User: The target is the arginine repressor from Spirochaetota, possibly just one domain. Where does this 93-residue minibinder sit on it?

Target: MKERTLRLRAIKKLIRAHRIRSQEVLLTQLQNEGFQVTQATLSRDLKYLKVGKVSEGDEGYFYALPSDDDRRESERHHIQDFLRGYISLEFSRPVGVIRTLTGHANSVAIALDSLHLEGLIGTIAGDDAVLVVLAENITGEQFLETLRTRIPEFEE

Starting binder: MTIDELFNEEYRKVRKIDPGKSDAIDKAFNYLTSAYDLIKKVKKQVSPELFKEIIKGLRDFVKSLIEKKDLSDEAIRLLMELFELIVVDVENQ

Model: Binder helices 1 and 2 meet a largely polar target surface including Q23, E24, Q39, R44 and K53. Helices 2 and 3 cover hydrophobic target strands around I124, L131 and V133. All structures and binding outcomes here are computed predictions, not measurements.

User: What does L50F/L58M/F61R do to the binder in the first trial?

Model: It is predicted to diminish binding, so the start remains the incumbent, the best design so far. R61 reaches target V97 but gives up the phenylalanine's contacts with I124, A129 and V130. M58 only grazes the strands, while F50 adds target R93 and P94. Placing a charge against hydrophobic residues is a plausible cost, though no substitution is isolated.

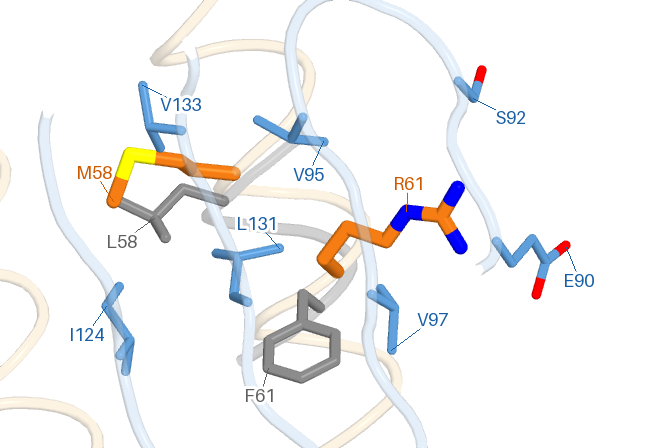
F61R and L58M near target V97, I124 and L131, with old side chains gray, new ones orange and target residues blue. Here and below, any dashes link polar atoms that lie close in one sampled model; the text counts only contacts that most of the models share.

User: What about A35Y?

Model: Predicted binding is essentially unchanged, and the incumbent stays. Tyrosine rests against target I124, which alanine only brushes, but binder L58 loses that same partner, perhaps offsetting the gain.

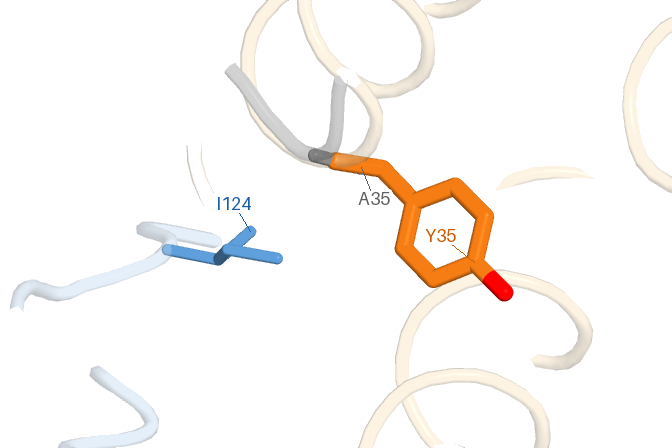
A35Y beside target I124.

User: How does K27D/S34D/F61W fare?

Model: This trio is predicted to boost binding and becomes the incumbent. Position 27 switches its salt bridge from target D127 to K53, although it now sits near D127's like charge. D34 gains a salt bridge to target K47, and W61 keeps the phenylalanine's contacts while adding target V97. Charge pairing and broader aromatic coverage may both contribute.

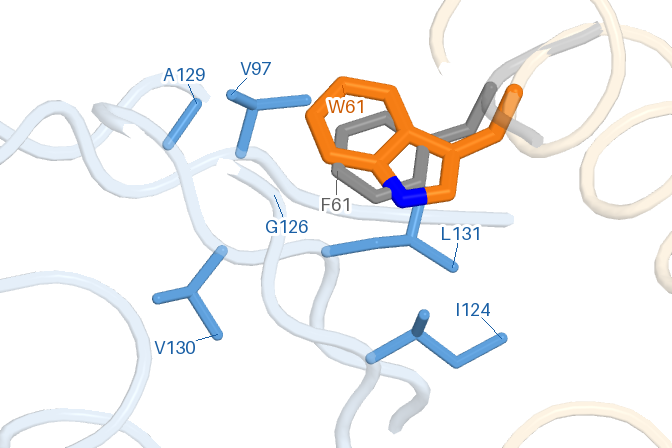
F61W among target V97, I124, A129, V130 and L131.

User: And L50N?

Model: It leaves predicted binding about level, so leucine stays. Asparagine replaces packing against target E136 with a hydrogen bond, while binder S47 loses one to that glutamate, apparently an even trade.

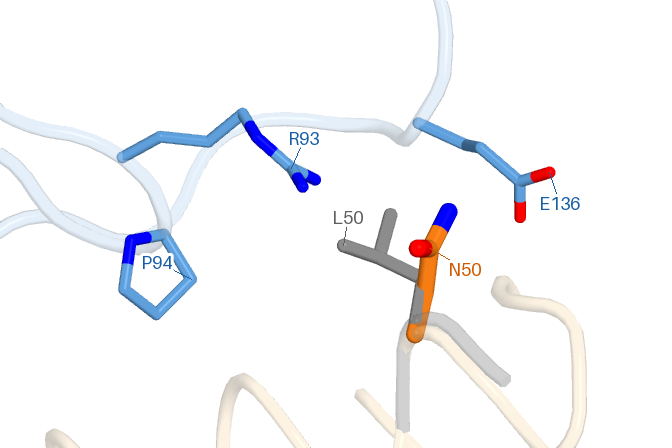
L50N near target R93, P94 and E136.

User: What happens with T33V?

Model: The substitution is predicted to boost binding and is carried forward. Valine keeps the threonine's contacts with target S43 and R44 and adds A40. Swapping a hydroxyl for a methyl probably suits that small nonpolar neighbor. Elsewhere, binder E53 gains a salt bridge to target R93.

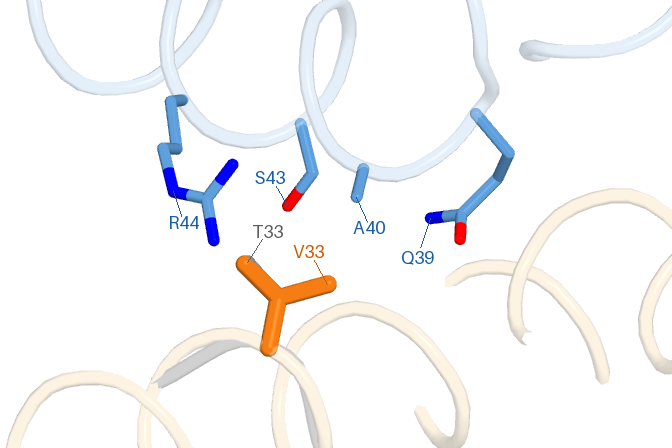
T33V beside target A40, S43 and R44.

User: What comes of K41F/V42L/L50K/V62Y?

Model: Together they are predicted to diminish binding sharply, and none is kept. F41 and L42 settle against target I121 and V133, respectively, but binder L38 and Q45 lose I121. K50 shifts from target E136 to P94, Y62 finds no lasting partner, and the bridge to target R93 disappears. The larger side chains may disrupt the existing fit.

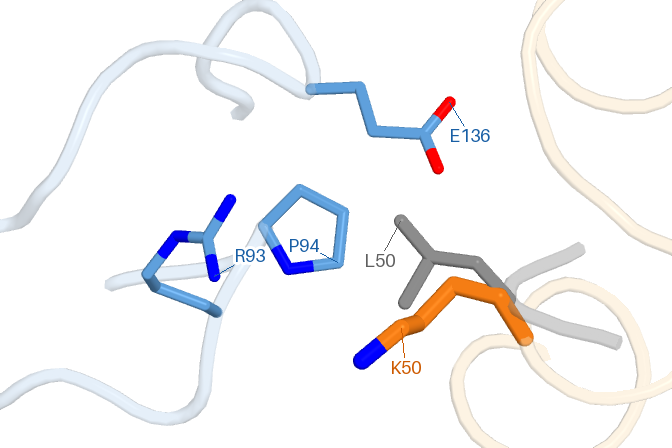
L50K near target R93, P94 and E136.

User: Does N8D change anything?

Model: Binding is predicted to stay much the same, so N8 remains. Either side chain touches target T38 and hydrogen-bonds to the Q39 backbone. Binder D4 exchanges a salt bridge with target R44 for a hydrogen bond to T38.

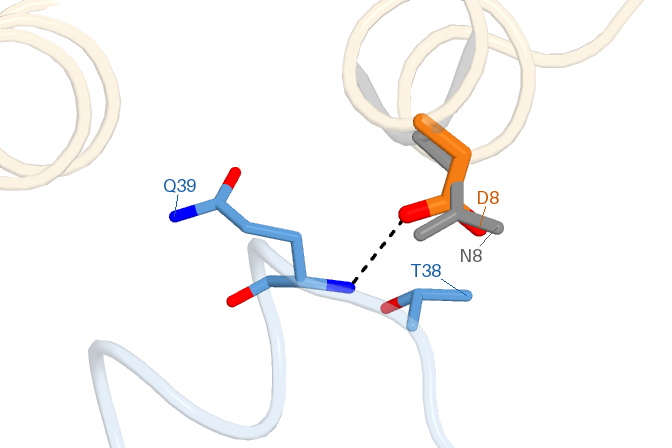
N8D beside target T38 and Q39.

User: How about F29I/D34S/L58I/D70G?

Model: This set is predicted to diminish binding, and the incumbent stands. S34 gives up the salt bridge to target K47, a likely cost. I29 still meets target Q39, I58 only skims target I124 and L131, and position 70 has no stable contact either way.

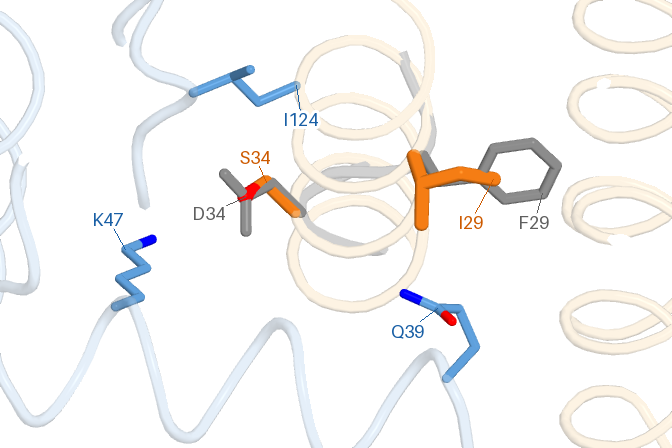
D34S and F29I with target Q39, K47 and I124.

User: What is the outcome for N8Y/R15N/N30Y/W61F?

Model: These substitutions are predicted to diminish binding and are dropped. The tyrosines find new partners but forfeit hydrogen bonds to target Q39, Q23 and S43. N15 loses the salt bridge to target E24, and F61 no longer reaches target V97. Any of these losses could matter.

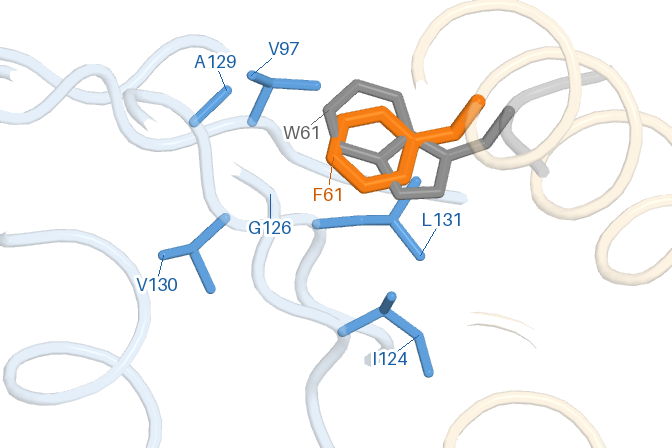
W61F among target V97, I124 and L131.

User: And R15A/D26N/A35V?

Model: The incumbent holds, as this trial is predicted to diminish binding. A15 cannot pair with target E24, and binder Y11 loses that residue too. N26 lacks the aspartate's hydrogen bond to the target Q23 backbone. V35 gains contact with target I124, apparently too little to compensate.

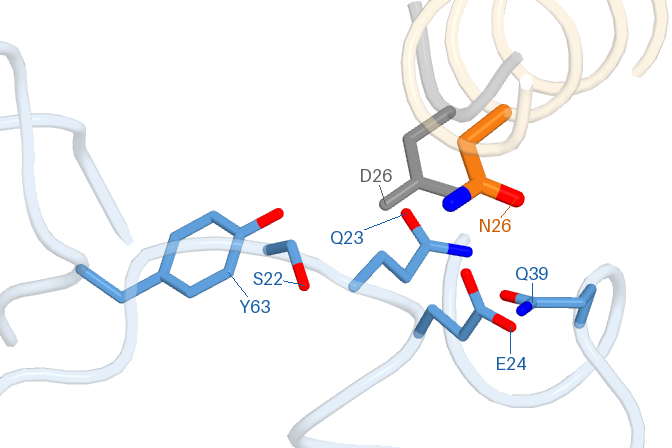
D26N near target Q23, E24 and Y63.

User: What does D23N do?

Model: Predicted binding hardly moves, and the substitution is not adopted. A salt bridge to target K53 becomes a hydrogen bond, suggesting that a neutral polar group serves about as well here.

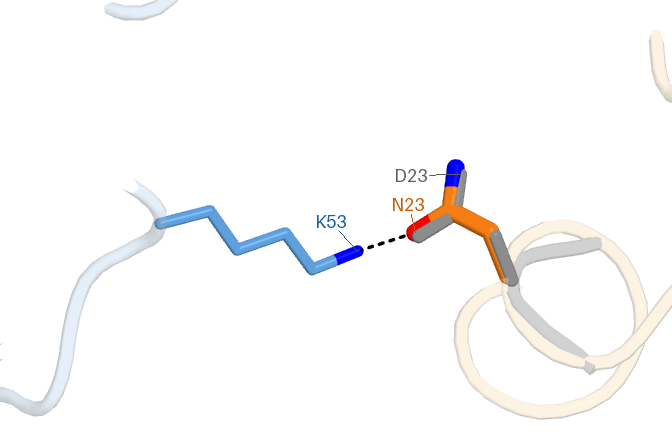
D23N beside target K53.

User: How does D23N/N30D/L58I/L79S compare?

Model: The combination is predicted to boost binding, making it the incumbent. N23 now leaves target K53, hydrogen-bonds to the target backbone at R21 and Y61, and lies against Y61. Binder D26 and D27 gain hydrogen bonds to target Y63 and Y61, respectively. D30 keeps the bonds to target Q23 and S43, I58 moves from target L131 to V133, and position 79 stays off the interface. The richer polar network may explain the gain, but D23N alone is neutral, so no single substitution earns the credit.

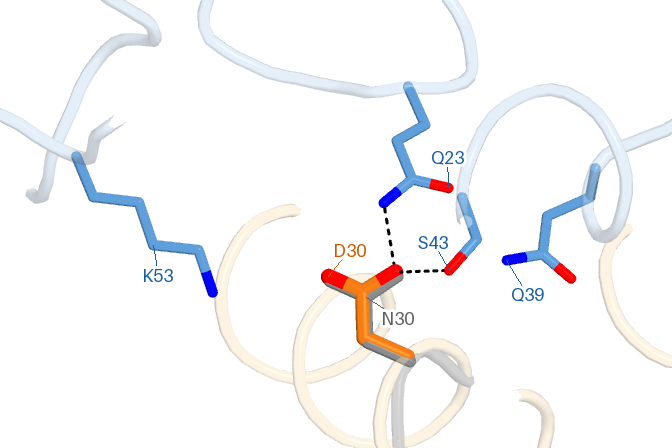
N30D among target Q23, Q39, S43 and K53.

User: What follows from D4T/Y11N/S22N/D34W?

Model: It is predicted to diminish binding and is set aside. T4 loses the salt bridge to target R44, and W34 touches target K47 without pairing with its charge. The shorter N11 lets go of target E24 and L27, binder R15 loses its bridge to E24, and N22 drops a bond to target R21. The cost probably reflects several weakened anchors.

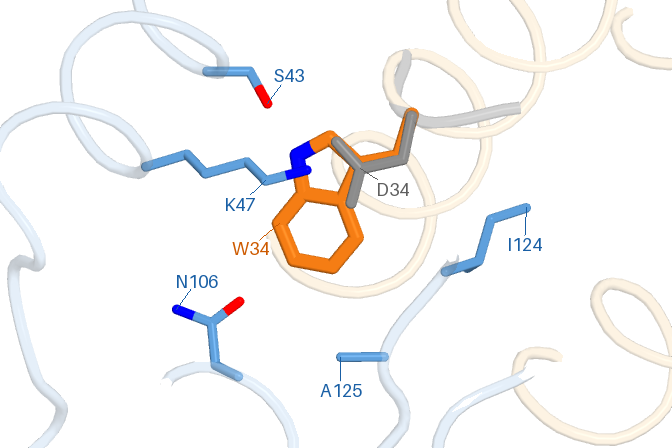
D34W near target K47 and I124.

User: What about R15A/N23D/Y31K/D37S?

Model: This trial is predicted to diminish binding greatly, leaving the incumbent in place. A15 and S37 remove salt bridges to target E24 and R44. D23 regains target K53, but both it and binder D27 lose target Y61. K31 trades contact with target G126 for a hydrogen bond to the A125 backbone. Losing polar contacts at several separate places may explain the size of the drop.

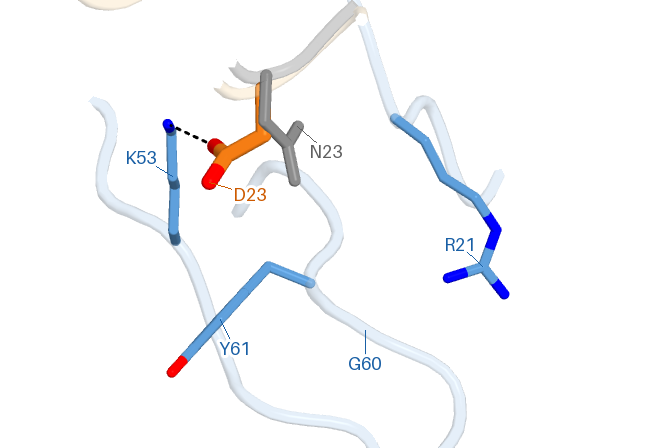
N23D with target R21, K53 and Y61.

User: And N8S/F29Q/V33N/D34Y?

Model: These changes are predicted to diminish binding, so none carries forward. S8 loses the hydrogen bond to the target Q39 backbone, although Q29 still touches Q39. N33 bonds to target Q39 but leaves R44, and Y34 gives up both target I124 and the salt bridge to K47. Every trial replacing D34 fares worse, which suggests its charge matters, though other substitutions always accompany the change.

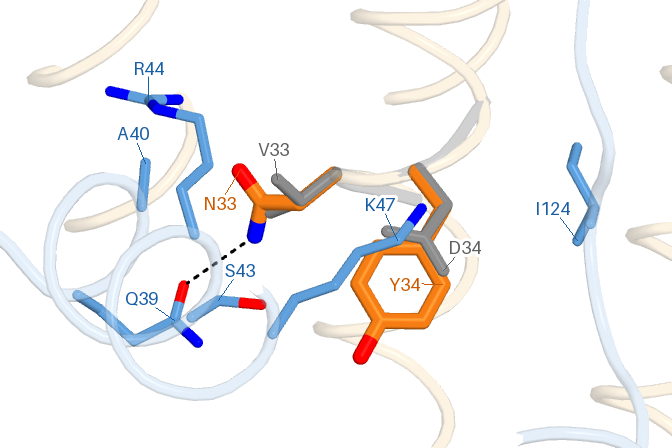
V33N and D34Y near target Q39, A40, R44 and K47.

User: Which design is best overall?

Model: The one carrying D23N/K27D/N30D/T33V/S34D/L58I/F61W/L79S. Together these are predicted to boost binding greatly over the start, with a confidently modelled interface.

Final binder: MTIDELFNEEYRKVRKIDPGKSNAIDDAFDYLVDAYDLIKKVKKQVSPELFKEIIKGIRDWVKSLIEKKDLSDEAIRLSMELFELIVVDVENQ

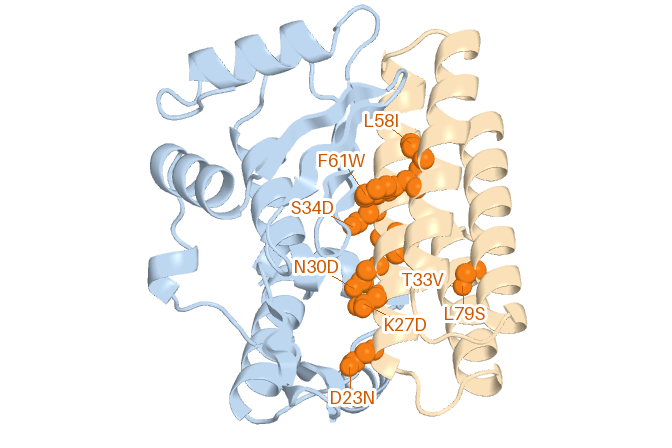
The final complex, with the target pale blue, the binder pale orange and side chains that differ from the start as orange spheres.

User: What does this target want from a binder?

Model: The predictions favor acidic side chains at binder positions 4, 27, 34 and 37, facing target R44, K53 and K47, and arginine at 15 opposite target E24. They also favor short hydrogen-bonding residues at 8, 23, 26 and 30, and a tyrosine at 11 spanning target E24, L27 and Q39.

For packing, they favor valine at 33, the only gain traced to a single substitution. The best design also covers the target's strands with tryptophan at 61 and aliphatic residues at 38, 54 and 58.

On evidence from combined substitutions, the predictions argue against a positive charge at 61, added bulk across 41, 42 and 62, and giving up the salt bridges at 15, 34 and 37.